# Fitting a helical minibinder to a DUF5606 protein

The site on this DUF5606 domain-containing protein from Membranihabitans posed a mixed chemical problem. Hydrophobic side chains lay among lysines on its strands, with polar loops and a very acidic tail nearby, so a binder had to cover a greasy surface while accommodating charges of both signs.

Target sequence: MKIKELMSVSGLPGLYRLIATKQTGIVAESVKTGQKKFLSARSYQFSPLESIAIYTDSDALPLEDVFARMKDNPPTEGMNKADLREYFTEVIPDHDQSKVYASDIKKIVAWFTYLNENGYLEEEEVEDEAEVEENSEKEEERDTEESEDISEEE

Starting minibinder, 93 residues: HHHLSPEERVEQRKMRRLEARMANLMVLVYVQKKAAKTPKAKRAFARLLNRVDNLLYELLDNAHRFELHDRYKSEFEELYSEHERLVRKYKGQ

Backbone model:
């Protein structure tokens, strides 16, 4: 799945791609619109999708695994609170209903719908090999670029 | 609604607006740095980006000190002018 760089931002709708990290926050790009924004770490809380998990009776289930199950049983449109709970119980029979709210499920369904329709939930085994080679040879991806550029000026 | 007088709420909004202007400048400078075709242009925008980031850090660390707003605004306007200057200087580079 191509979601490692994606995050949810508290108080903002939709998903964002991490573009660069600064001491004060991040440069982020709206996945839906492509608009770049700088989001201050003091004003926003960032939740990388890869760090999100759903509470269950046993171990927490990573969001990637939740999305994988949802691909096998896609959500329908127009679900109310009870529908969302019933759907999510079908996907994760033992999810902790005291900690997972209908609003969380609604958000996860909205993320899934967008990400699945736009190819983000596809397997990427070949891309992982190419990405590893590219990352090992390039230092300017996201977090190190500004520091090394500044060093060259000195 | 606690603890801020109406006057203090006005000052807080001014600080938040200045923060938003600095955040927008961060994006503008970042975009110029990535679009730059020469190492010299890239370094110039990288230095400016770091200066904006440092000023924003100070603003956020002192967001409650409303007396500093005009100083930070003046420093921001200098950085914004420098951005405009670099854009003209390195056009096409």
């Amino acid at each position: 799945m191509k979601i490692k760089e994606l995050m949810s931002v508290s108080g903002l709708p939709g998903l964002y791609r991490l573009i660069a990290t600064k001491q004060t926050g991040i440069v982020a790009e709206s996945v839906k619109t492509g608009q770049k924004k700088f989001l201050s770490a003091r004003s926003y809380q960032f939740s990388p999708l890869e760090s999100i998990a759903i509470y269950t009776d046993s171990d927490a289930l990573p969001l990637e695994d939740v999305f994988a199950r949802m691909k096998d049983n896609p959500p329908t449109e127009g679900m109310n609170k009870a529908d969302l709970r019933e759907y999510f119980t079908e996907v994760i029979p033992d999810h902790d209903q005291s900690k997972v709210y209908a609003s969380d499920i609604k958000k996860i369904v909205a993320w899934f719908t967008y990400l699945n329709e736009n190819g983000y939930l596809e397997e990427e085994e070949v891309e992982d090999e190419a990405e590893v080679e590219e990352n090992s040879e390039k230092e300017e991806e996201r977090d190190t670029e500004e520091s090394e550029d500044i060093s060259e000026e000195e | 609604h606690h603890h801020l007088s109406p006057e203090e709420r006005v000052e807080q909004r001014k600080m938040r607006r200045l923060e938003a202007r600095m955040a927008n400048l961060m994006v503008l400078v970042y975009v110029q740095k990535k679009a730059a075709k020469t190492p010299k242009a890239k370094r110039a925008f990288a230095r400016l980006l770091n200066r904006v980031d440092n000023l924003l850090y100070e603003l956020l660390d002192n967001a409650h000190r409303f007396e500093l707003h005009d100083r930070y605004k003046s420093e921001f306007e200098e950085l914004y002018s420098e951005h405009e200057r670099l854009v003209r200087k390195y056009k096409g580079q």

All structures, and every verdict on whether a mutation helped, hurt or preserved binding, were computed rather than measured.

Initially, binder helix 1 lay across the target's strands, including Phe38, while helix 2 met the target's loop residues Gln23, Thr24 and Arg42. Each round mutated the best binder so far, called the template.

## The strand surface and its edges

Round 1 combined Tyr30→Ile, Leu49→Ala and Leu56→Ile, and as a result predicted affinity was gained. On helix 1, Ile30 kept the tyrosine's contacts with target Ala20 and Val27 but gave up Ile19. On helix 2, Ala49 largely withdrew from target Lys22, while Ile56 still met target Thr24 and Phe38.

The binder shifted, losing hydrogen bonds to target Ser43 and Gln23 but separating its Lys33 from the like-charged target Lys22. Smaller side chains may have allowed better seating, though no mutation could be credited individually. All three were carried forward.

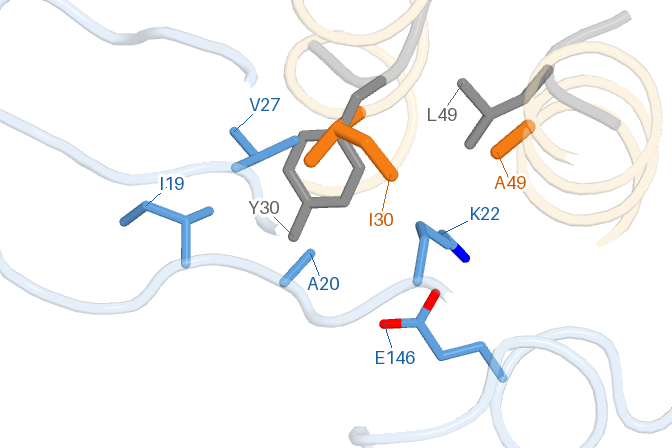
Tyr30→Ile and Leu49→Ala near target Ile19, Ala20, Lys22 and Val27, with old side chains gray, new ones orange and target residues blue. Throughout, dashed lines are the polar contacts of just the one model drawn; some don't hold up in repeat predictions, and the text doesn't count them.

In round 2, the Lys40→Glu and Leu60→Phe variant was predicted to engage the target far less strongly than the template did. On helix 2, Lys40 had lacked a steady partner, whereas Leu60 had rested against target Arg42 and shared a backbone hydrogen bond with it. A rigid ring may have fitted poorly there, but the variant could not be placed reliably.

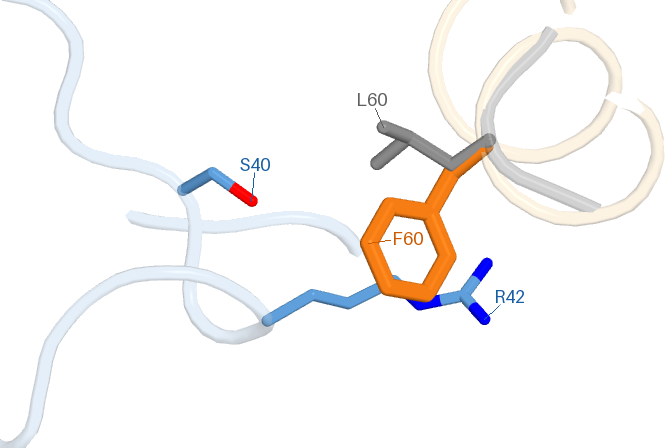
Leu60→Phe beside target Ser40 and Arg42, overlaid on the earlier pose.

After round 3's Lys34→Met and Arg85→Tyr, modelled binding deteriorated sharply. Met34 on helix 1 settled against target Ile19, which the lysine had only grazed, and Tyr85 on helix 3 lost the arginine's faint contact with target Glu154. The binder adopted a different pose, and these small local changes did not explain so large a loss.

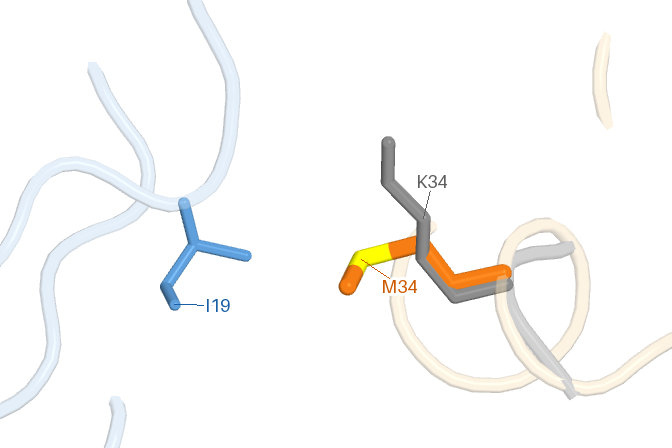
Lys34→Met beside target Ile19, with the old binder overlaid on the new pose.

## Around the target's Lys22, Gln23 and Phe38

With Asn50→Asp and Tyr57→Phe in round 4, computed affinity rose above the template's. Binder position 50 on helix 2 exchanged a contact with target Asp143 for a salt bridge to target Lys22. Phe57 lay against target Gln23 and Thr24 as the tyrosine had, although the pose shifted. The new charge pair seemed the likelier cause, and both mutations entered the template.

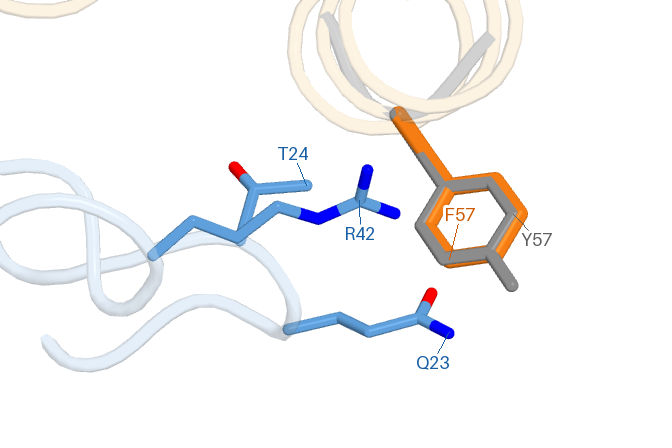
Tyr57→Phe near target Gln23, Thr24 and Arg42, with the old binder overlaid on the new pose.

Round 5's Ala23→Gln, Lys42→Leu and Asp50→Glu were predicted to make a much poorer binder than the template. Binder Ala23 had sat against target Phe38, Asp50 had paired with target Lys22, and binder Lys42 had no lasting contact. Glutamine might have crowded the ring, or the longer glutamate misplaced its charge, but no dependable pose emerged to distinguish these ideas.

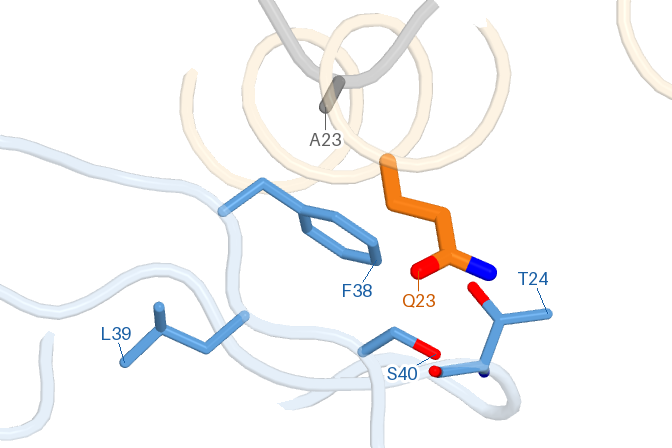
Ala23→Gln near target Thr24, Phe38, Leu39 and Ser40, overlaid on the earlier pose.

Round 6 paired Ala23→Gly with Phe57→Lys, which was expected to leave the binder far less able to bind. Its placement became uncertain. Glycine removed the methyl group facing target Phe38, while lysine replaced the ring covering target Gln23 and Thr24 with a flexible, positive side chain. This round alone could not assign the blame.

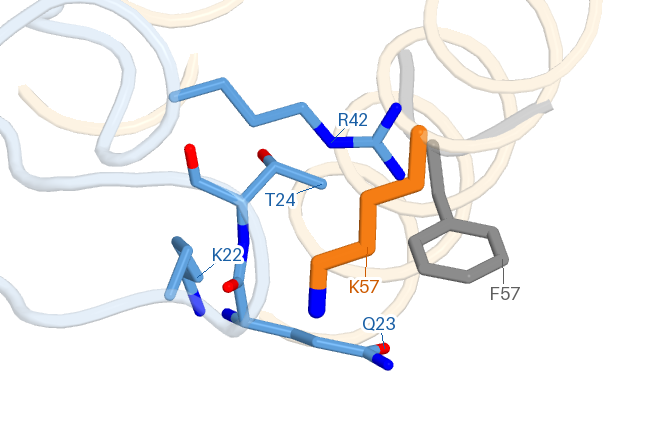
Phe57→Lys near target Lys22, Gln23, Thr24 and Arg42, overlaid on the earlier pose.

## Helix 1 and its neighbors over the strands

As a result of Lys34→Asn alone in round 7, much of the predicted affinity was lost. In this template the lysine had leaned on target Ile19. Asparagine is shorter and less comfortable in a helix, which may have mattered, but without a reliable complex the cause stayed open.

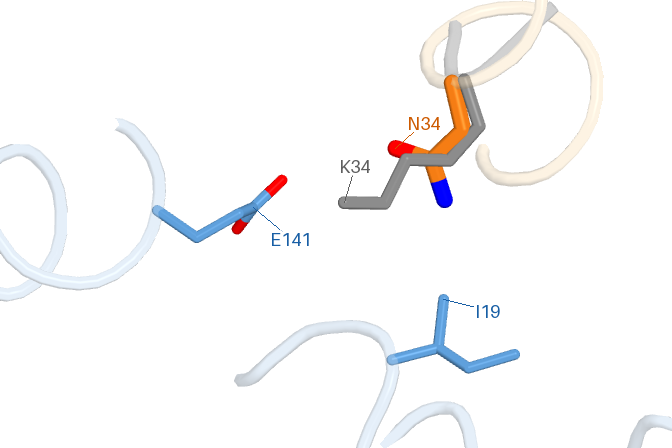
Lys34→Asn near target Ile19 and Glu141, overlaid on the earlier pose.

The round 8 variant, with Ala23→Met, Met26→Val and Asp53→Thr, was modelled as engaging the target far more weakly than the template. No trustworthy arrangement was found. Binder Ala23 and Met26 had both touched target Phe38, with the methionine also reaching target Lys22. Binder Asp53 had hydrogen-bonded to the backbone of target Gln23 and Thr24, a job well suited to a carboxylate. Any of the three mutations could have disrupted this cluster.

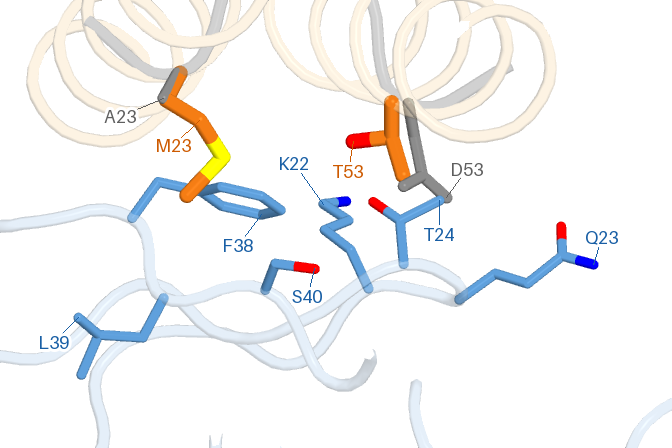
Asp53→Thr and Ala23→Met near target Lys22, Gln23, Thr24 and Phe38, overlaid on the earlier pose.

After Val27→Phe, Lys34→Arg and Asp50→Asn in round 9, computed binding deteriorated severely. Binder Val27 had fitted against target Lys36, Lys37 and Phe38, where a phenyl ring might have been too bulky. Asn50 also removed the charge that paired with target Lys22, and Arg34 altered the side chain beside target Ile19. The variant had no convincing pose, and these effects could not be separated.

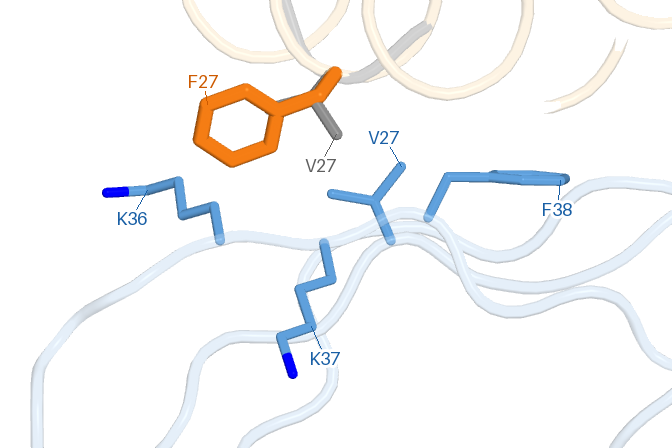
Binder Val27→Phe near target Val27, Lys36, Lys37 and Phe38, overlaid on the earlier pose.

In round 10, Ala23→Gly alone lifted predicted affinity above the template's. Glycine only brushed target Phe38, but the binder shifted and its Lys33 gained a salt bridge to target Glu145. Removing the methyl group may have let helix 1 settle more favorably, despite glycine's usual cost in a helix. Gly23 was carried forward, and its result pointed to Lys57 as the problem in round 6.

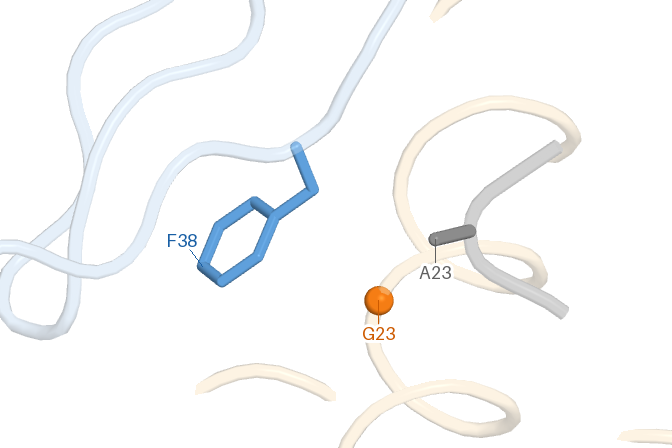
Ala23→Gly beside target Phe38.

## Helix 2 along the target's loops

Against the new template, round 11's Phe57→Tyr was predicted to leave binding essentially unchanged. Either ring covered target Gln23 and Thr24, suggesting that the hydroxyl mattered little and that Asp50 had driven round 4. Binder Lys33 lost its bridge to target Glu145 without evident cost, so that bridge alone probably did not explain round 10. The template kept Phe57.

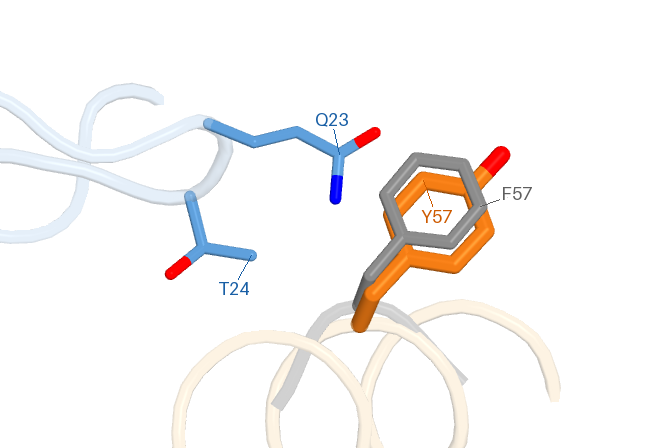
Phe57→Tyr beside target Gln23 and Thr24.

Round 12's Val29→Thr, Phe57→Tyr and Leu60→Glu were expected to leave the design much less able to bind. In the shifted pose, binder positions 57 and 60 lost hold of target Gln23, Thr24 and Arg42, and binder Ile30 left target Val27. Position 29 on helix 1 made no steady target contact as either valine or threonine.

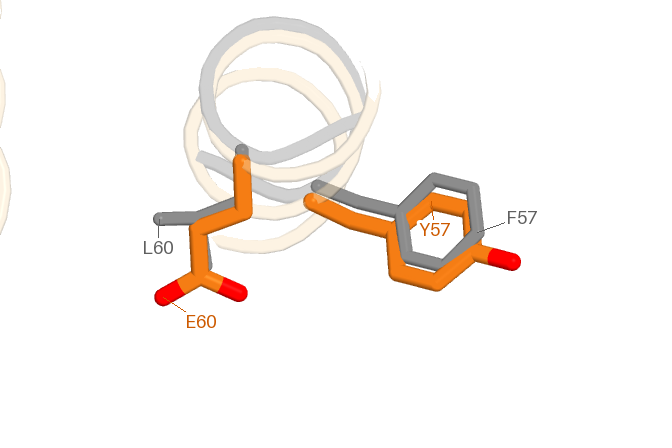
Phe57→Tyr and Leu60→Glu, with the old binder overlaid on the new pose and no target residue near enough to draw.

With Lys34→Glu, Phe57→Tyr and Leu86→Met in round 13, predicted affinity was neither gained nor lost. Binder Lys33 and Lys34 had both paired with target Glu145. Those bridges disappeared as the pose shifted, and Glu34 rested on target Ile19 instead. Tyr57 preserved the ring's contacts, and position 86 on helix 3 remained without a partner. The template stood.

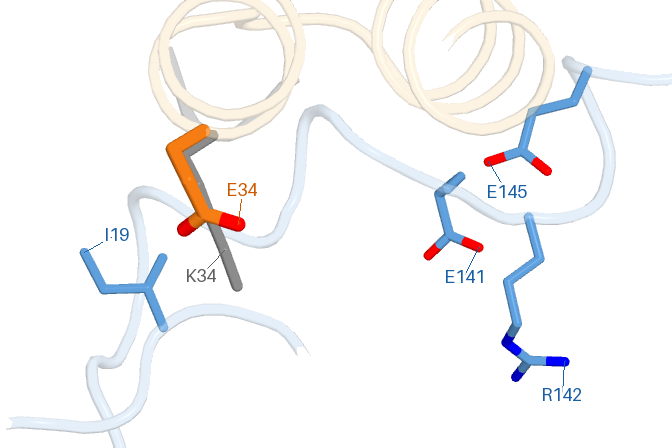
Lys34→Glu near target Ile19, Glu141, Arg142 and Glu145.

In round 14, the Phe57→Tyr and Leu60→Glu variant was computed to engage the target less strongly than the template. Glu60 kept the contacts with target Arg42 and added a hydrogen bond to target Ser40, but Tyr57 slipped off target Gln23. Since tyrosine alone had been tolerated, glutamate was the likely liability, perhaps because partly burying its charge cost more than the new bond repaid. Round 12's larger loss thus implicated Val29→Thr too, for reasons the contacts did not reveal.

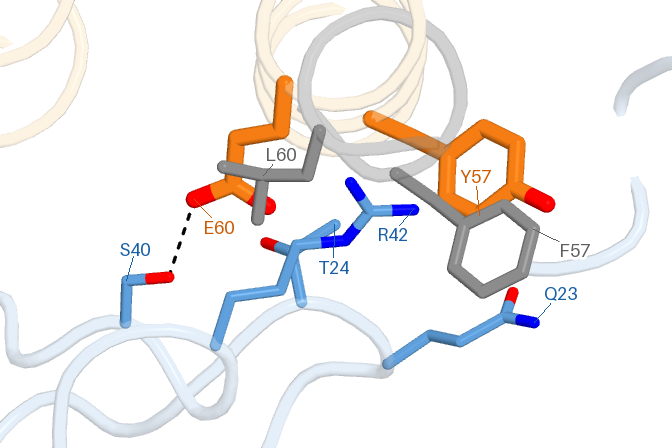
Leu60→Glu and Phe57→Tyr near target Gln23, Thr24, Ser40 and Arg42.

## The strands and the acidic tail

After round 15's Val27→Phe, Arg85→Met and Lys89→Ser, modelled binding deteriorated greatly, and the binder could not be positioned with confidence. Arg85 and Lys89 on helix 3 had only skimmed target Glu154, whereas binder Val27 had nestled against target Lys36, Lys37 and Phe38. As in round 9, crowding by phenylalanine was plausible, although that mutation was never tested alone.

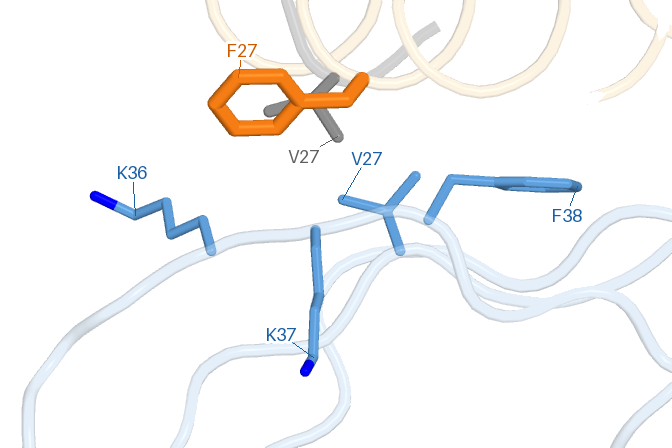
Binder Val27→Phe beside target Val27, Lys36, Lys37 and Phe38.

With Lys34→Glu alone in round 16, predicted affinity stayed level with the template's, and the mutation was not kept. Glu34 scarcely reached target Ile19, and the bridges from binder positions 33 and 34 to target Glu145 vanished. Exposed salt bridges often contribute little. Round 7's loss with asparagine was therefore hard to attribute to missing positive charge, although that round used an earlier template.

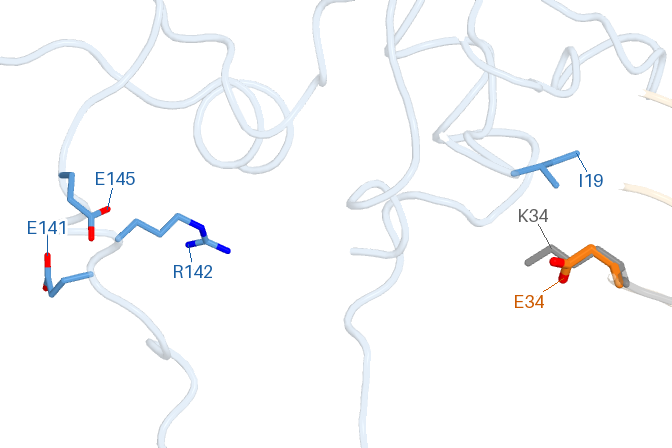
Lys34→Glu beside target Ile19, Glu141, Arg142 and Glu145.

## The interface as a whole

The best design came from round 10 and carried Ala23→Gly, Tyr30→Ile, Leu49→Ala, Asn50→Asp, Leu56→Ile and Tyr57→Phe. It had a confidently modelled interface and was predicted to bind far better than the start.

Final sequence: HHHLSPEERVEQRKMRRLEARMGNLMVLVIVQKKAAKTPKAKRAFARLADRVDNLIFELLDNAHRFELHDRYKSEFEELYSEHERLVRKYKGQ

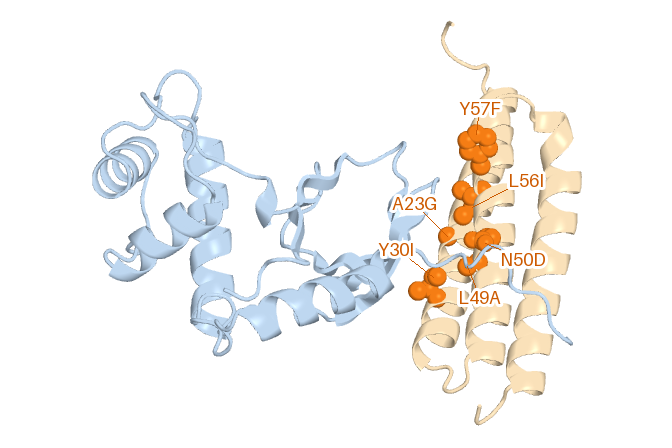
The final complex, with the target pale blue, the binder pale orange and side chains that differ from the start as orange spheres.

Over the target's strands, the predictions favored aliphatic binder side chains, namely Met26, Val27, Ile30 and Ile56, with a tiny Gly23 beside target Phe38. On helix 2 they favored Asp50 opposite target Lys22 and either phenylalanine or tyrosine at position 57. The best design also retained Asp53 against the backbone of target Gln23 and Thr24, and Leu60 and Asp61 at target Arg42. Binder Arg43 and Arg47 paired with target Glu152 in the tail, while the bridges to target Glu145 appeared dispensable.

The predictions argued against asparagine at binder position 34, lysine at 57 and glutamate at 60. Bulkier residues at 23, 27 and 60 also looked risky, though that evidence came only from combined mutations.